# Editing a minibinder against omega-amidase YafV

The target is omega-amidase YafV from Saprospiraceae.

Target sequence: MNDIKVRLLQYPIFWEDPEANRSFMEDTLSEITDQCHLYVLPEMWTTGFSMNPDKLAEDMNGPTIKWMIWMADQKNAAICGSLIIRSEEGFYNRFVFVEPNGQLHYYDKRHCFSLAKEDQYFKSGTVRLLINYMGWRICPLICYDLRFPVWSRNQDEYDVLLYSSQFPEKRRNAWNILLPARAIENVCYVIGVNGIGTDGNGIVYSGDSGAWDYEGSSIGNLESNIGSLEISLNKEKLLGFRRAYPFLKDRDKFNIS

Starting binder sequence: MKEELKKKLEEVYKRLEEALKKEGPKALKLHNNIVVLGAFFIKAKSKENKEYAIQEIEVQFKKLGKPFFKYFEEIAKLMRPYLD

Predicted structure:
Amino acid sequence: MNDIKVRLLQYPIFWEDPEANRSFMEDTLSEITDQCHLYVLPEMWTTGFSMNPDKLAEDMNGPTIKWMIWMADQKNAAICGSLIIRSEEGFYNRFVFVEPNGQLHYYDKRHCFSLAKEDQYFKSGTVRLLINYMGWRICPLICYDLRFPVWSRNQDEYDVLLYSSQFPEKRRNAWNILLPARAIENVCYVIGVNGIGTDGNGIVYSGDSGAWDYEGSSIGNLESNIGSLEISLNKEKLLGFRRAYPFLKDRDKFNIS
Amino acid sequence: MKEELKKKLEEVYKRLEEALKKEGPKALKLHNNIVVLGAFFIKAKSKENKEYAIQEIEVQFKKLGKPFFKYFEEIAKLMRPYLD
């Protein structure tokens, strides 16, 4: 049986205070004694959704990456979420996925959110990532990427779409409709982890972190709860469904420019 | 001492939980949020982050309604000496 247990982490974030966020999450994770395979944090989990990368960016050898590597080892589980990262080309909203053995993968947000001026401070990524973890093919995306189905379209036969997000309450309807829609149209599981509370810019996040199966049915949802949720994804059921209903076989072929 | 604050907050959380018994599962979820936000306050290092935690606790109590706001006042009173 090749199930994967995933824990969704929906906690408030100290605005622009990476050390406090690492300390709070370290304590939170130490209190979780159930073994899981993957912990999922939201978008920019150490800062909140901040447009201040000059002050806040870390590099890929910075304290948060080191903390994530250490934590993945301590929990014997993968840990992921996005960060503000400095590179030679500029600043990125970078999703990072760390395996228990220290192997690291990253994805740079493709669709920077122009209404928040994210595109003025951060470069857009150009490459989609496919992670192979425990035999599961995971495609991580970030927040606003959710609105752009062409970028997510399942040409790669991934099993899971995973969204780390700070998706505002004002746009809650889109969050709740689009995530199950992505699961249905791509014949995959979808996981979305969102922020909760009010950020330093006064933006309210309502949570609703959850998971949906390949038919768009809810596997679980945190709603407005501050806390975590463990869900289990079933590989055999997914593969069985795809064999019975090979919808992806009929998909269009296309190129993105 | 933050351990002393933690103990006093736990006493208020227990009384609040008892008061919410008849209010149903949504009220108990708000109670849990308040408890987690209290832990968030204890971890805060700056005055700004501590004030943020108190503000978020108040949001939970506004959702619970007026009969329970006295518990927010108790929590806030306990927290104020620790702002600086």

All structures and binding outcomes described here come from computation, and none has been measured.

## 1. K43Y

What happens when Lys43, on the binder's second helix, becomes tyrosine?

Result: K43Y is predicted to bind more weakly, so the starting design remains the parent sequence. Lys43 lies against target Phe14 and Phe24, hydrogen-bonds to Ser23 and forms a salt bridge with Asp27. Tyrosine keeps these neighbors and hydrogen-bonds to Asp27, but gives up the salt bridge and the bond to Ser23. That may explain the decline, although contacts elsewhere also disappear, including one between binder Phe40 and target Phe24.

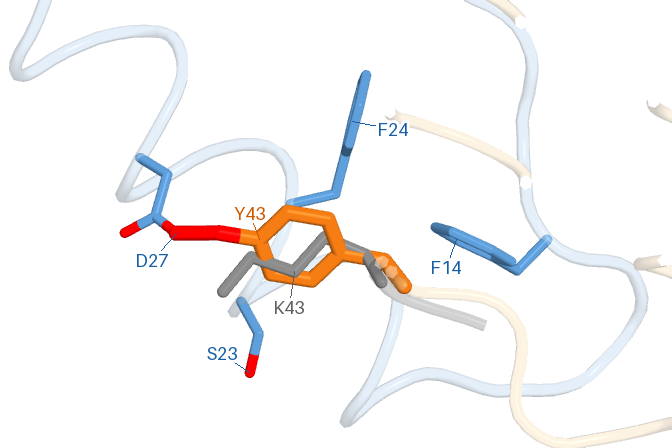
K43Y, with the old side chain in gray, the new one in orange, and target Phe14, Ser23, Phe24 and Asp27 in blue. The close-ups each come from a single predicted structure, whose polar contacts are dashed; the text counts only contacts that most of the models share.

## 2. K43H

How does histidine fare in place of the same lysine?

Result: The calculation strongly favors K43H, and this variant becomes the parent sequence. His43 hydrogen-bonds to both Ser23 and Asp27 of the target while resting against Phe24. Its compact ring, with nitrogens that can donate or accept hydrogen bonds, may fit this partly polar patch better than a flexible lysine. Lysine also reaches both polar partners, however, and binder Lys29 and Lys45 lose their salt bridges in the variant, so contacts alone do not explain the size of the gain.

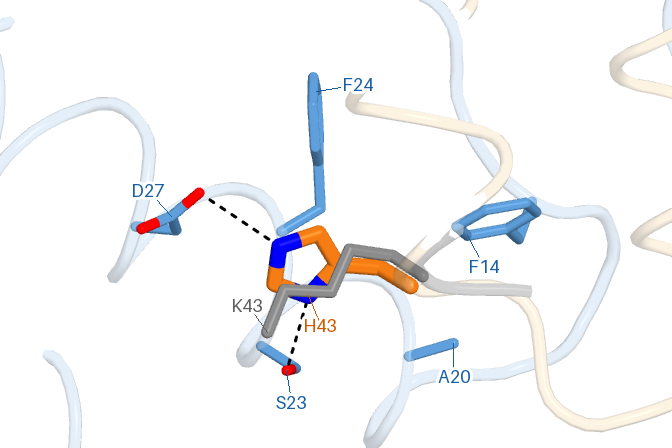
K43H beside target Phe14, Ala20, Ser23, Phe24 and Asp27.

## 3. L37Y

What follows when binder Leu37, on the second helix, becomes tyrosine?

Result: L37Y is predicted to bind worse than the parent sequence and is dropped. Either side chain touches target Pro12 and Ile226, but nearby contacts shift, and binder Asn33 loses its hydrogen bond to the Ile226 backbone. The larger ring probably changes how the helix sits on this nonpolar surface.

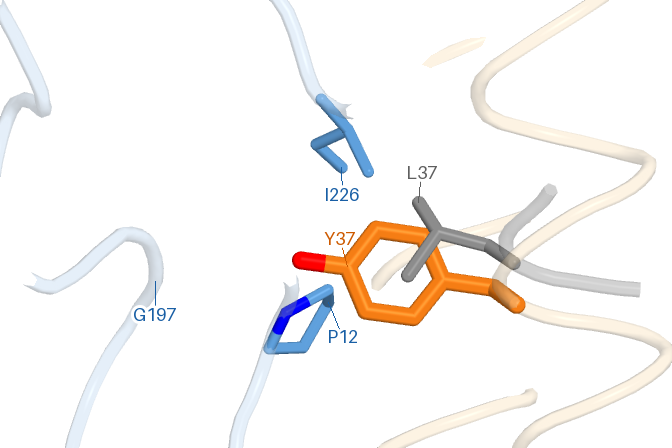
L37Y with target Pro12, Gly197 and Ile226.

## 4. L37K

What does lysine do in place of binder Leu37?

Result: Predicted binding is far weaker with L37K, so leucine stays. The calculation cannot place this variant reliably on the target, leaving no new contacts to compare. A plausible cause is the cost of putting a charge against target Pro12 and Ile226, whose side chains offer it no partner.

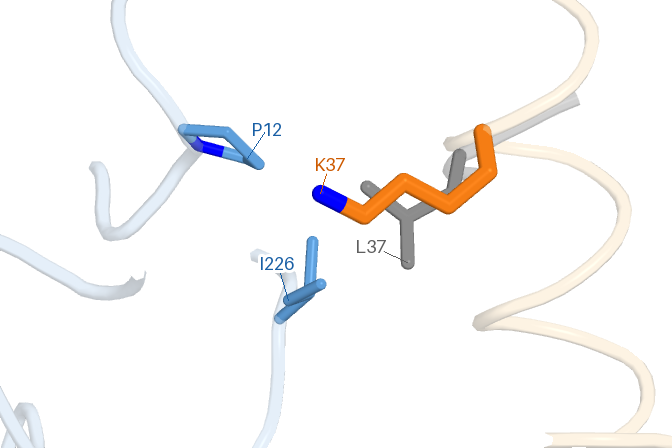
L37K with target Pro12 and Ile226.

## 5. F40Y

How does the binder respond when Phe40, on its second helix, gains a hydroxyl as tyrosine?

Result: F40Y is strongly disfavored by the calculation and is not kept. Phe40 nestles among target Pro12, Ile13, Phe14 and Phe24. Tyrosine adds a hydrogen bond to the Ile13 backbone but loses touch with Phe24. The new bond may not repay the cost of stripping water from the hydroxyl and disturbing the ring's fit.

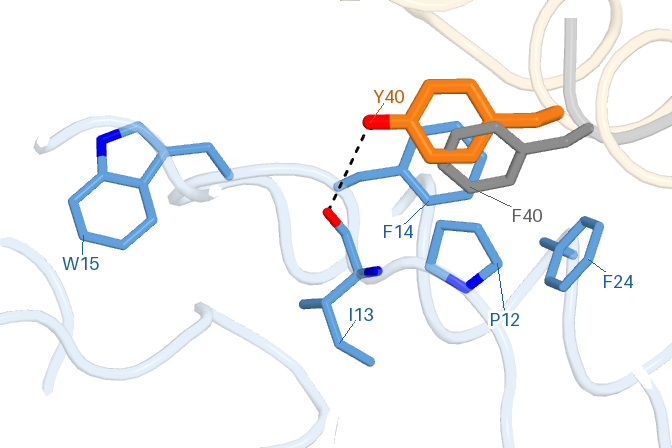
F40Y among target Pro12, Ile13, Phe14, Trp15 and Phe24.

## 6. Y52Q

What is the effect of replacing Tyr52, on the binder's third helix, with glutamine?

Result: Y52Q is predicted to bind more weakly, and the parent sequence keeps tyrosine. Both residues hydrogen-bond to the backbone of target Thr198, but only tyrosine also lies against that residue. This suggests that the ring's broad surface contributes something beyond the hydrogen bond.

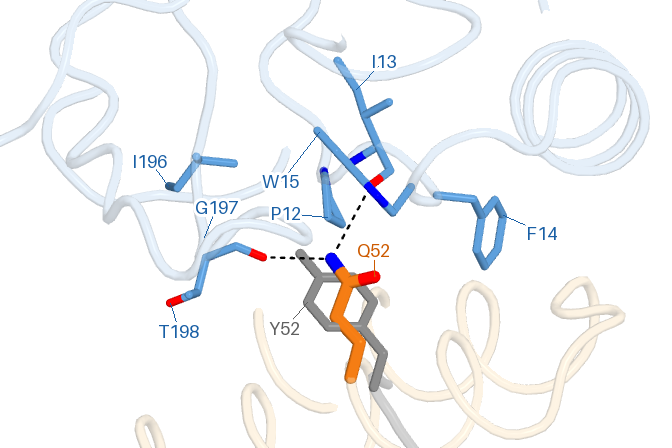
Y52Q near target Pro12 to Trp15 and Ile196 to Thr198.

## 7. N49Q

What happens when binder Asn49, on the third helix, is lengthened to glutamine?

Result: N49Q leaves predicted binding about the same, and the parent sequence is unchanged. Glutamine reproduces asparagine's contact with target Phe14 and its hydrogen bond to Asp17. The site appears to accept an extra methylene when the amide is preserved.

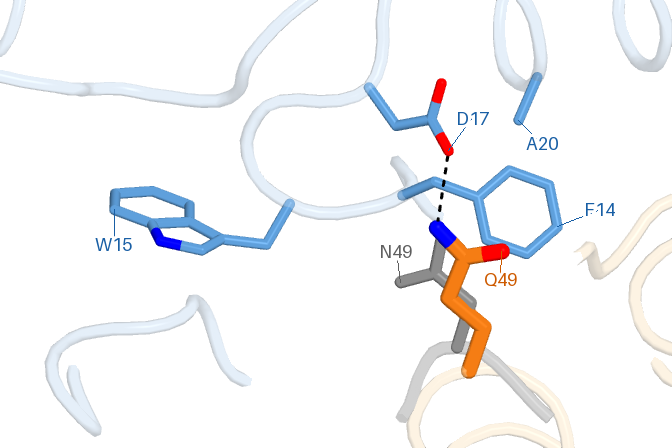
N49Q beside target Phe14, Trp15, Asp17 and Ala20.

## 8. F40I

How does isoleucine compare with phenylalanine at binder position 40?

Result: The F40I variant is predicted to bind far worse and is set aside. Isoleucine still meets target Pro12, Phe14 and Phe24 but no longer reaches Ile13. Being hydrophobic seems insufficient here, as a smaller, branched side chain probably cannot fill the space that a flat ring occupies.

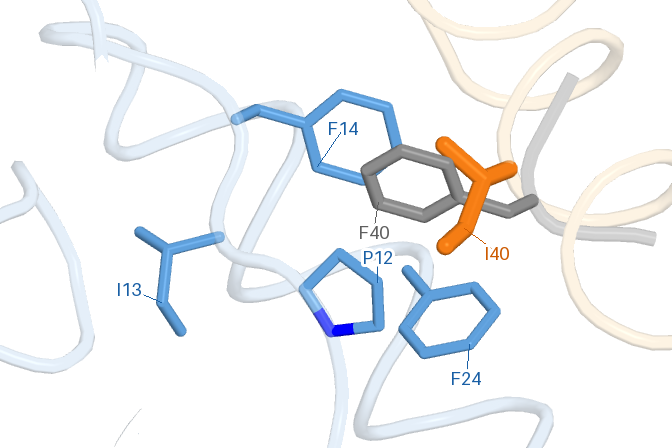
F40I among target Pro12, Ile13, Phe14 and Phe24.

## 9. K29S

What comes of shortening binder Lys29, on the second helix, to serine?

Result: The calculation is roughly indifferent to K29S, and the edit is not carried forward. In the parent sequence, Lys29 leans on target Asn225, whereas serine hydrogen-bonds to it. Either these interactions are of similar value or the position contributes little.

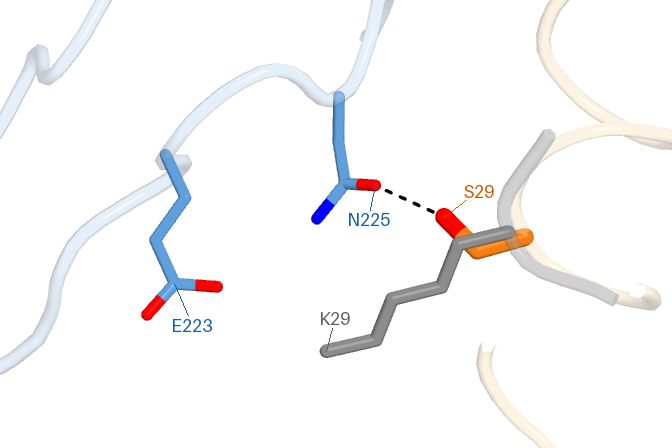
K29S near target Glu223 and Asn225.

## 10. A44V

What happens when Ala44, in the loop after the binder's second helix, becomes valine?

Result: A44V is heavily disfavored by the calculation, so alanine remains. Ala44 sits directly against target Phe14, while the variant yields no trustworthy bound arrangement. Valine's extra methyl groups may crowd Phe14 or strain the loop, but there are no new contacts to confirm either idea.

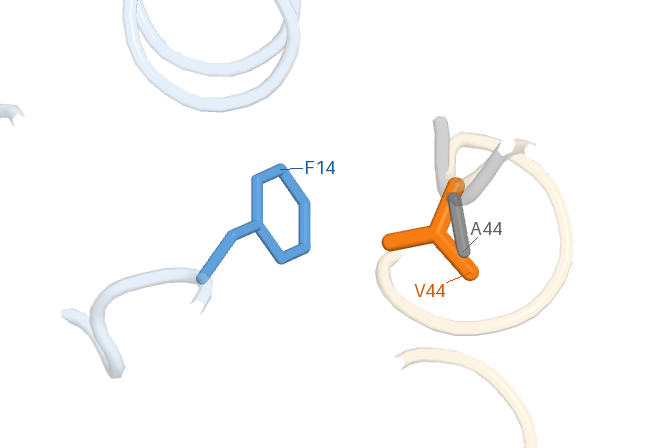
A44V with target Phe14.

## 11. H43F

How does phenylalanine perform in place of binder His43?

Result: H43F is predicted to bind much more weakly, and histidine is retained. Phenylalanine touches target Phe14, Ser23, Phe24 and Asp27, but cannot make histidine's hydrogen bonds to Ser23 and Asp27. Covering these polar groups without offering them a partner is a likely cause of the loss.

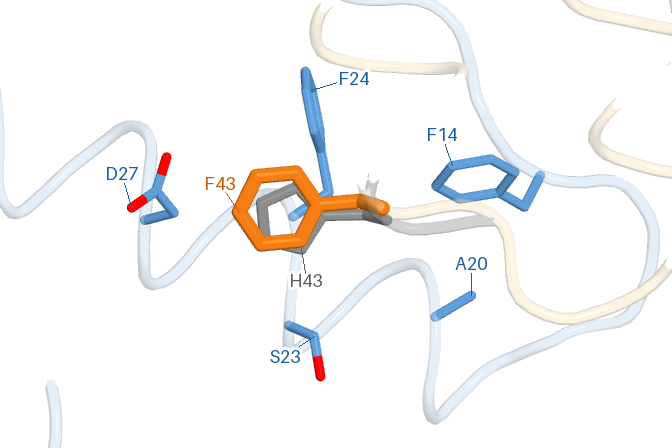
H43F beside target Phe14, Ala20, Ser23, Phe24 and Asp27.

## 12. N49K

What is the effect of putting lysine in place of binder Asn49?

Result: With N49K the design is predicted to bind far worse, so the edit is discarded. Lysine keeps the contact with target Phe14, but hydrogen-bonds to the Trp15 backbone instead of Asp17. Despite their opposite charges, it forms no salt bridge with Asp17. A long, charged side chain may suit this spot less well than a neutral amide, though the contacts only partly account for so large a drop.

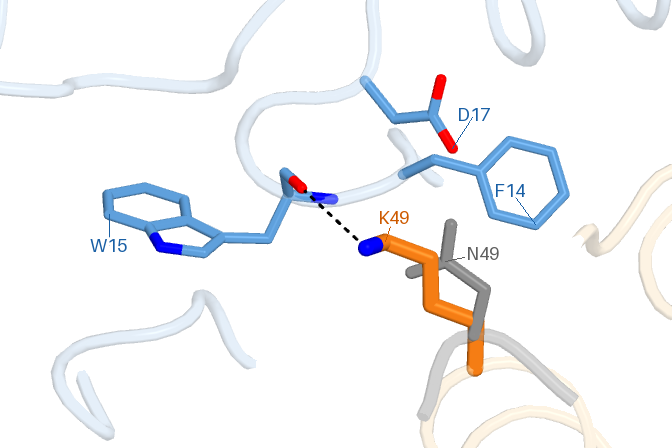
N49K beside target Phe14, Trp15 and Asp17.

## 13. E56L

What follows when Glu56, on the binder's third helix, becomes leucine?

Result: E56L is predicted to bind more tightly and joins K43H in the parent sequence. Glu56 hydrogen-bonds to the backbone of target Thr198, whereas leucine settles against Pro12. It plausibly extends the nonpolar patch that binder Phe40 forms there, while removing a charge from the interface. The gain comes even though binder Asn49 loses its hydrogen bond to target Asp17.

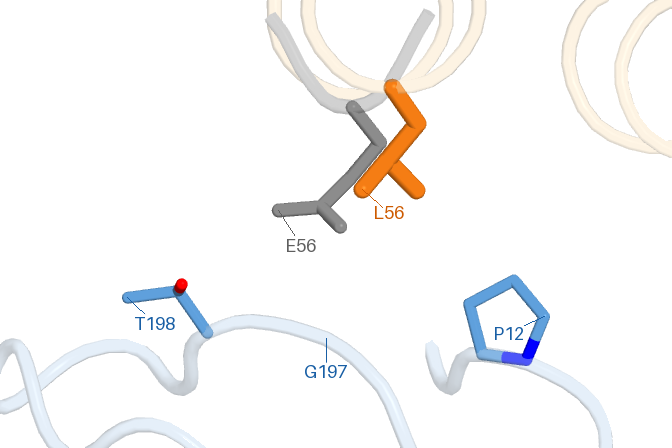
E56L with target Pro12, Gly197 and Thr198.

## 14. H43V

With Leu56 in place, how does valine compare with binder His43?

Result: The calculation strongly disfavors H43V, and the parent sequence stands. Valine still touches target Ser23 and Phe24, but loses contact with Phe14 and Asp27 and makes none of histidine's hydrogen bonds. As with H43F, the missing polar groups probably matter, and here a shorter reach may add to the cost.

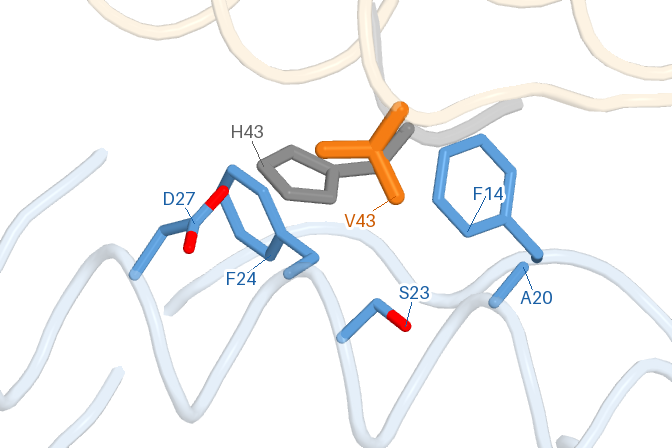
H43V beside target Phe14, Ala20, Ser23, Phe24 and Asp27.

## The final design

The best design carries K43H and E56L. It is predicted to bind far better than the starting design, and its interface is modelled with confidence.

Final binder sequence: MKEELKKKLEEVYKRLEEALKKEGPKALKLHNNIVVLGAFFIHAKSKENKEYAIQLIEVQFKKLGKPFFKYFEEIAKLMRPYLD

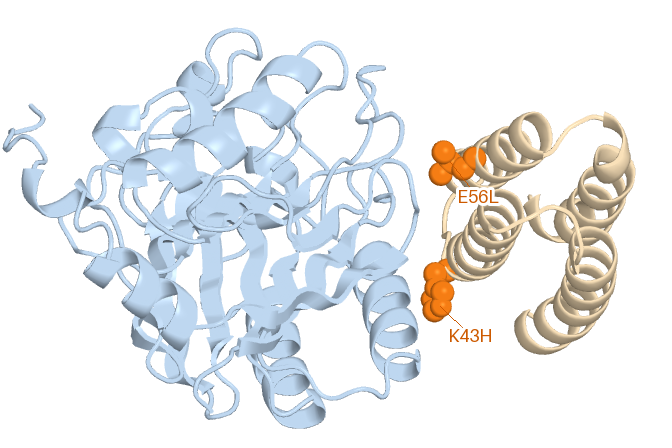
The whole final complex, with the target in pale blue, the binder in pale orange and the side chains from K43H and E56L as orange spheres.

## What this target wants from a binder

The predictions favor a closely fitted nonpolar center. Binder Phe40 covers target Pro12, Ile13, Phe14 and Phe24, and neither tyrosine nor isoleucine substitutes for it. Around it, the calculation prefers binder Leu37 against target Ile226, a small Ala44 against target Phe14, and Leu56 against target Pro12. It argues against lysine or tyrosine at position 37 and valine at 44.

Where the target is polar, the favored side chains combine close contact with hydrogen bonding. Binder His43, engaging target Ser23 and Asp27, is the clearest case, outperforming lysine, tyrosine, phenylalanine and valine in the predictions. Binder Tyr52 gives target Thr198 both a ring surface and a backbone hydrogen bond, while glutamine supplies only the bond. At position 49, the predictions accept either neutral amide but disfavor lysine, and position 29 tolerates both lysine and serine.